# Fitting a minibinder to a PrcB C-terminal domain

This site poses a problem of mixed chemistry: a helix sets greasy side chains between long, charged arginines, and an adjoining loop offers both nonpolar surface and exposed backbone. The target is a bacterial PrcB C-terminal domain-containing protein, and the binder has 70 residues.

Target sequence: MPWRSALLSLGVLLLAGACAGRTSGTPLSFSTVELGVSSGIREPTRIVARTSREWLVVWARHVQPVGAVVPPPVDFSREMVVGVFMGQRETGGYQIEIIGVERTASVLRVLYVTREPEAGAILTQALTQPFHLVRLARDDAFVSFVRESGAR

Starting binder: QELSDDEIIRKYYRAHLDQFGSVKDKLSPKQRRFYDRFKADDFDVDDDEEIEEFFALYLIYLAVKAAAAA

All structures and binding effects here are computed, and none has been tested experimentally.

Each candidate is made from the reference, the best design so far, and compared with it. Its mutations carry forward only if it becomes the new reference. Target residues are marked as such; all others are the binder's.

## Around the target's arginines

Q: In helix 1, D5 pairs with target R61 and touches V57, while I9 rests on target R53, L56 and V57. F55, in helix 3, meets target V70 and P71. Are D5T, I9Y and F55V together predicted to enhance affinity, reduce it or be neutral?

A: Strongly affinity-reducing, by prediction. No reliable pose emerges. Lost charge, crowding at position 9 and thinner packing at 55 could each contribute.

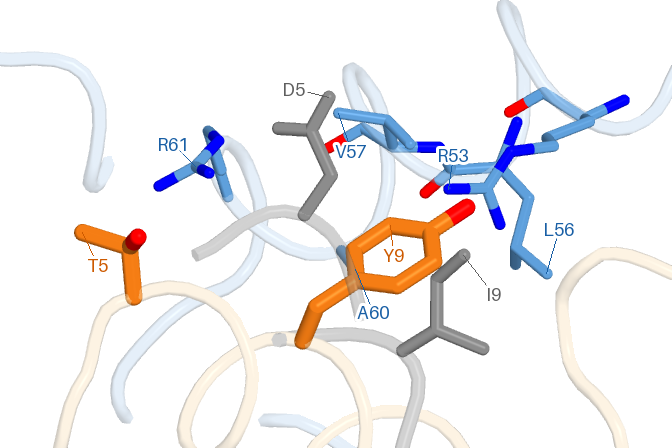
I9Y and D5T, overlaid on the earlier pose near target R53, V57 and R61, with old side chains gray, new ones orange and target residues blue. Dashes in these pictures mark polar contacts in a single prediction; the text counts only contacts that most of the models share.

Q: Loop residue V45 and helix 3's D48 only graze target R53; F55 meets target V70 and P71. Do V45P, D48E and F55L leave predicted affinity intact?

A: Yes, it is about unchanged. P45 makes a backbone hydrogen bond to target R53, and E48 reaches the backbone of target S52 and R53. L55 keeps only target P71, so gains and losses may cancel.

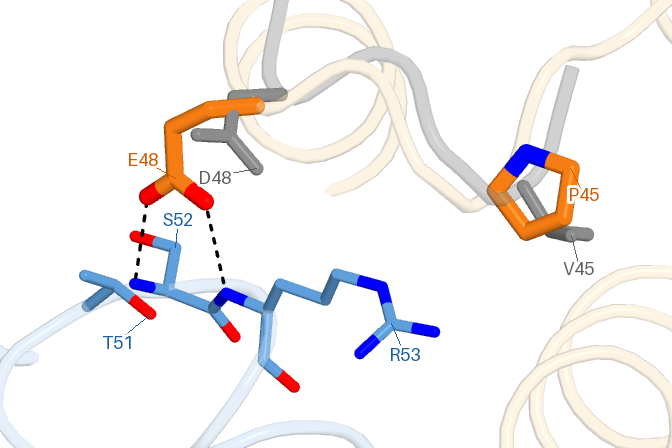
D48E and V45P beside target T51, S52 and R53.

Q: L3, ahead of helix 1, makes a backbone hydrogen bond to target R61; I9 covers target R53, L56 and V57. Before I order L3Y with I9V, are they expected to hurt binding?

A: No, the prediction is essentially neutral. Y3 keeps the backbone bond, and V9 still covers target L56 and V57, which apparently suffices.

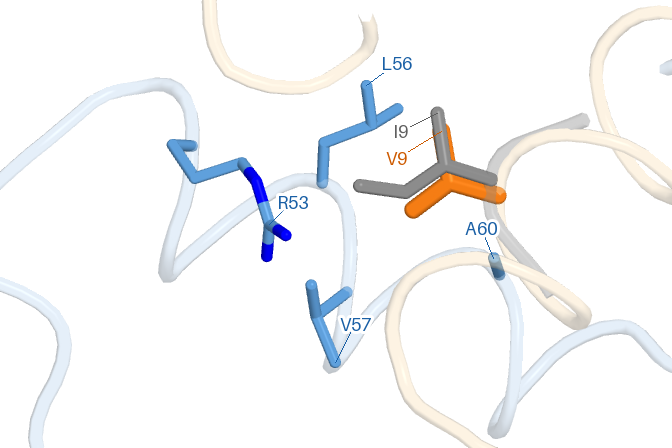
I9V against target R53, L56 and V57.

Q: S4 and K11 brush target R61 and Q64 respectively, and helix 3's I51 sits on target S52 and R53. Your call on S4M, K11A and I51V: keep, cut or indifferent?

A: Cut; predicted binding worsens sharply. The model cannot place the binder with confidence. Shortening I51 may loosen the fit, though either other mutation could matter.

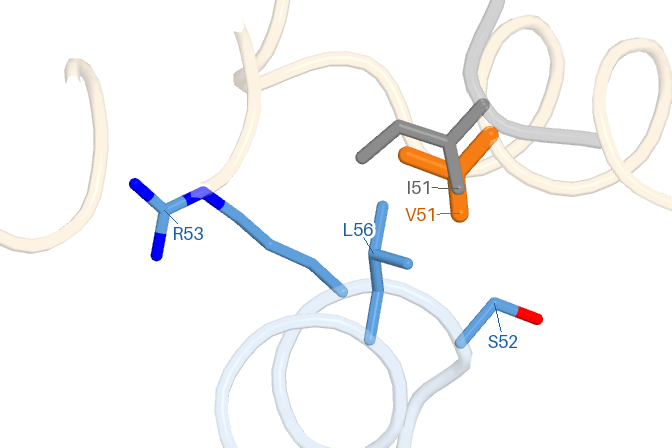
I51V near target S52, R53 and L56.

Q: L3 bonds to target R61 through its backbone, and I51 contacts target S52 and R53. How would you categorise L3Q with I51L?

A: Affinity-reducing in the model. Q3 loses the bond, and I8 slips off target Q64. L51 keeps the same partners, so the cost may lie near the binder's N-terminus.

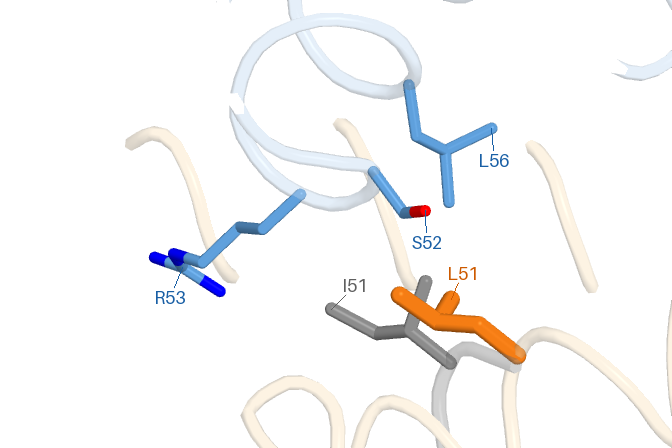
I51L beside target S52, R53 and L56.

## Helix 1 along the target helix

Q: I8 lies against target A60, R61 and Q64, while helix 3's E53 has no lasting target contact. Does affinity survive I8T with E53M?

A: No, predicted affinity drops. T8 hydrogen-bonds to target R61 but misses Q64, and A15 and H16 lose target G67. M53 stays uninvolved. The new bond seems a poor exchange for nonpolar coverage.

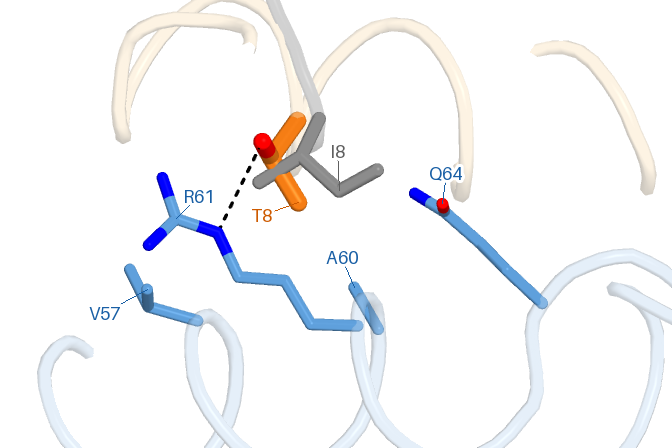
I8T beside target A60, R61 and Q64.

Q: I9 nestles among target R53, L56 and V57, and helix 3's Y58 leans on target V70. Would ordering I9W with Y58F hurt binding?

A: Yes, modelled binding suffers badly. No dependable pose remains. Tryptophan is probably too large here, although Y58F is not tested separately.

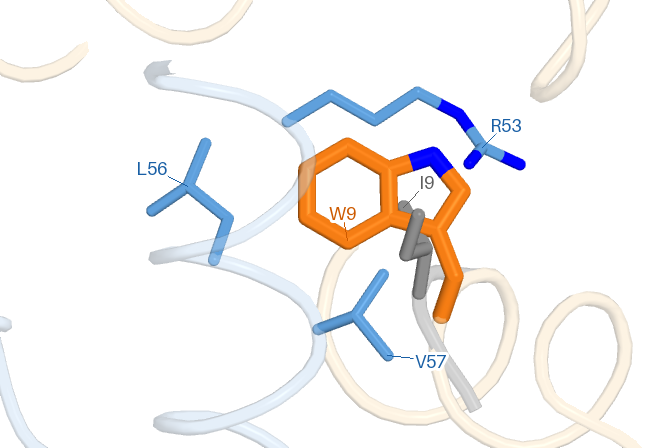
I9W near target R53, L56 and V57.

Q: E2 forms a salt bridge with target R61, I9 covers target R53, L56 and V57, and Q19 bonds to target A68's backbone. Keep, cut or indifferent on E2L, I9R and Q19F?

A: Cut; expected binding is far weaker. The pose becomes uncertain. Two polar partners disappear, and R9 would put positive charge beside target R53, all plausible costs.

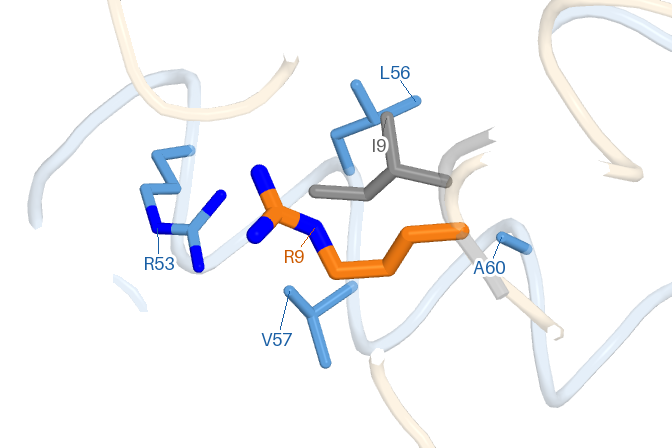
I9R overlaid on the earlier pose near target R53, L56 and V57.

Q: I8 contacts target A60, R61 and Q64, and K11 just reaches that glutamine. Which category fits I8Q with K11T?

A: Strongly affinity-reducing, as computed. There is no trustworthy pose. Together with I8T, this suggests that position 8 prefers a nonpolar side chain, though neither change is isolated.

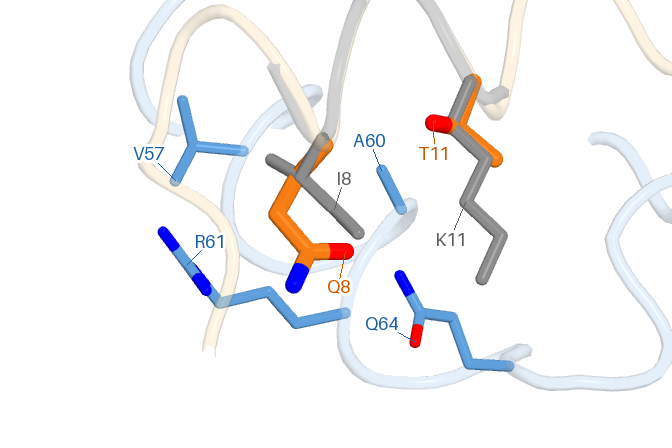
I8Q and K11T overlaid on the earlier pose near target A60, R61 and Q64.

Q: D5 pairs with target R61. Y12 spans target L56, W59, A60, V63 and G67 and bonds to V69's backbone. Do D5E and Y12M preserve affinity?

A: No, it is predicted to fall. The binder's placement is unresolved. E5 keeps the charge, whereas methionine lacks tyrosine's ring and hydroxyl, making Y12M the likelier cause.

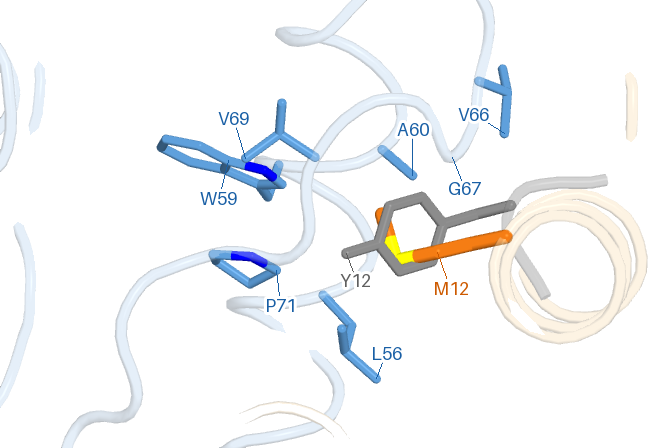
Y12M near target L56, W59, A60 and V69.

## The target helix's start and the adjoining loop

Q: D48 skims target R53, and Y58 rests on target V70. Before D48E and Y58L go on the order sheet, do they hurt binding?

A: No, they are predicted to help greatly, and this candidate becomes the reference. E48 hydrogen-bonds to target T51 and the backbone of S52 and R53, L58 keeps target V70, and Y12 gains a bond to target W59. Glutamate's extra reach probably lets it cap the target helix, whose first backbone NH groups need acceptors. D48E also appeared in a neutral candidate, however, so it cannot take sole credit.

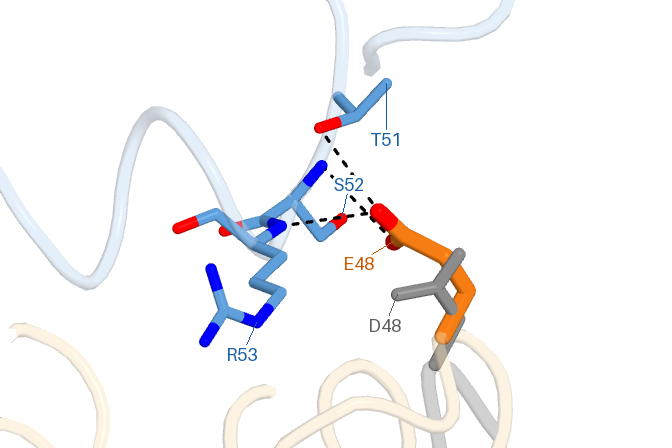
D48E beside target T51, S52 and R53.

Q: A15, in helix 1, touches target G67 and A68; R33, in helix 2, makes no steady target contact. What is your call on A15F with R33A?

A: Cut; computed binding worsens. F15 touches only target G67, A33 stays out of contact, and Y12 loses target G67 and its bond to W59. The ring may push the target loop away.

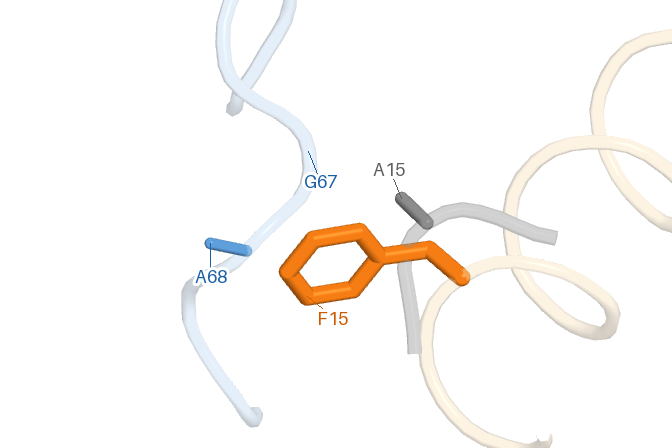
A15F next to target G67 and A68.

Q: D5 pairs with target R61, and F55 now contacts target S52, L56 and P71. Are D5N and F55Y enhancing, reducing or neutral?

A: Predicted to be affinity-reducing. N5 trades the salt bridge for a hydrogen bond, Y55 loses target P71, and E48 loses both bonds to the target backbone. Lost charge and a disturbed cap could both matter.

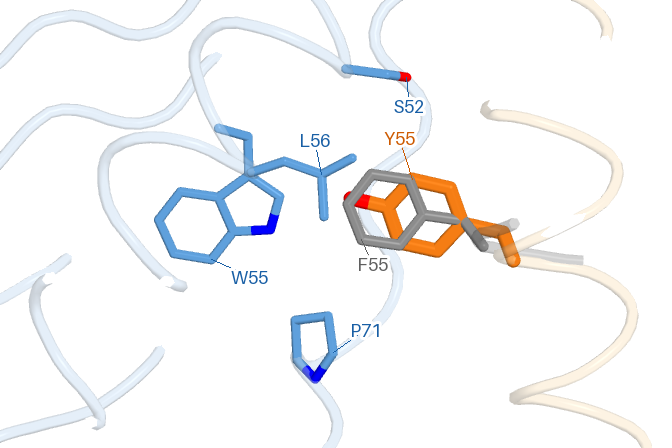
F55Y among target S52, W55, L56 and P71.

Q: K11 lies against target Q64, and L58 against target V70. Is affinity intact after K11E and L58Y?

A: No, modelled affinity drops steeply. E11 bonds to target Q64 and Y58 still reaches target V70, but Y12 loses target W59 and G67, and H16 loses target V69. This hints that leucine suits position 58 better, although the charge reversal could also be responsible.

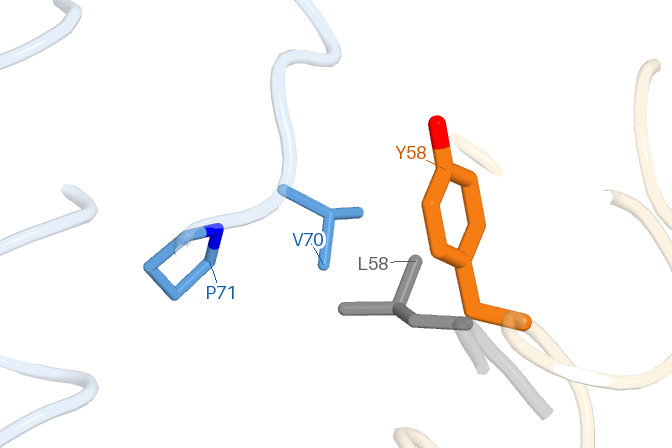
L58Y beside target V70 and P71.

Q: H16, in helix 1, covers target A68, V69 and V70; F55 covers target S52, L56 and P71. If I order H16L with F55G, does binding suffer?

A: Yes, the model expects it to. L16 keeps only target A68, and G55 has no stable target contact. Glycine probably leaves a gap and may weaken helix 3.

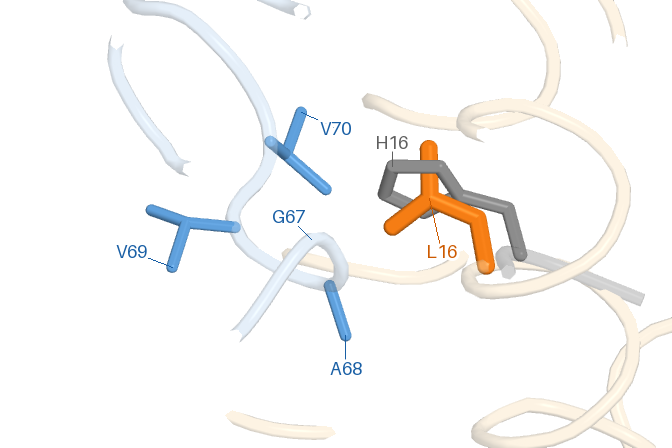
H16L along target A68, V69 and V70.

Q: H16 covers target A68 through V70, loop residue D41 has no persistent target contact, and helix 3's L59 touches target P73. Keep, cut or indifferent on H16M, D41K and L59Q?

A: Keep; predicted binding improves, making this the reference. M16 lies on target A68 and V69, Q59 only brushes the target loop, and K41 makes no steady contact. Y12 gains packing on target V69 but loses its bond to W59, and F55 reaches target W55. Flexible methionine may suit the loop, but the contacts do not single out a cause.

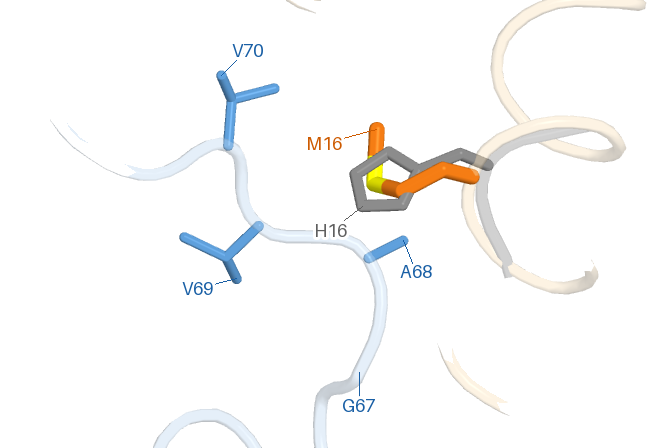
H16M along target A68, V69 and V70.

Q: V45 makes a backbone bond to target R53, E48 bonds to target T51, S52 and R53, and I51 contacts target S52, R53 and L56. How do you categorise V45F, E48M and I51F?

A: Strongly affinity-reducing, in prediction. F45 loses its bond, M48 merely touches target R53, F51 loses target S52, and D46's salt bridge to target R53 disappears. Greasy bulk appears unable to replace this polar network.

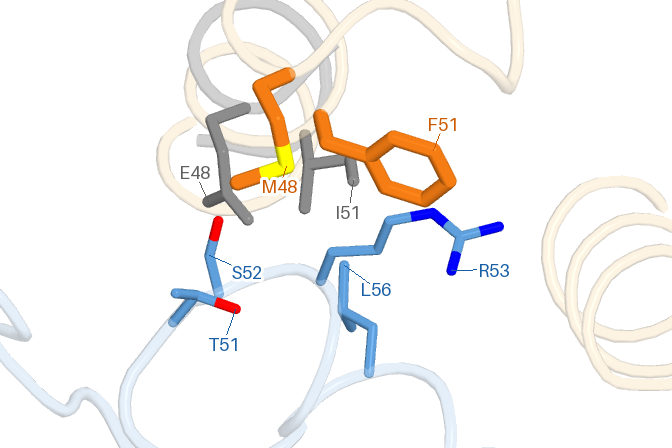
E48M and I51F near target T51, S52, R53 and L56.

## What the target wants

The best design carries H16M, D41K, D48E, Y58L and L59Q. It is predicted to bind far better than the start, with a confidently modelled interface.

Final binder: QELSDDEIIRKYYRAMLDQFGSVKDKLSPKQRRFYDRFKAKDFDVDDEEEIEEFFALLQIYLAVKAAAAA

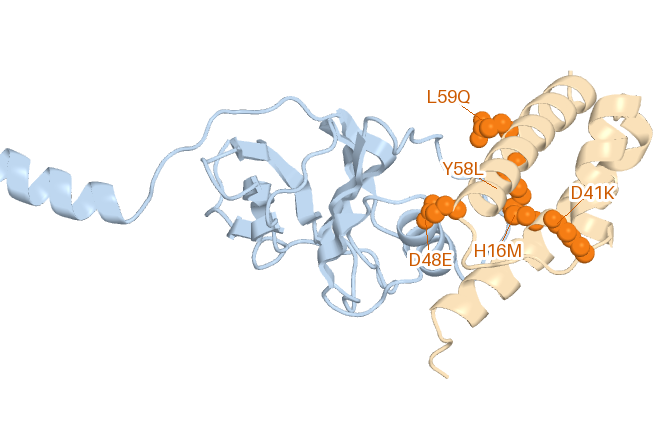
The final complex, with the target pale blue, the binder pale orange and side chains that differ from the start as orange spheres.

Every candidate combines mutations, so preferences at single positions are inferences. The predictions favor acids around the target's arginines: D5 for target R61, D6 and D46 for target R53, and E48 to cap the target helix. They favor compact nonpolar side chains at 8, 9 and 51, with isoleucine at each and valine tolerated at 9. Y12 supplies a broad ring and a hydrogen bond to the target loop's backbone, while F55 bridges the target's helix and loop. Along that loop, small A15, flexible M16 and aliphatic L58 fare best.

The predictions argue against polar residues at 8, bulk or positive charge at 9, aromatics at 15, 51 or 58, and removing Y12's ring, F55's side chain or the charges at 5 and 48.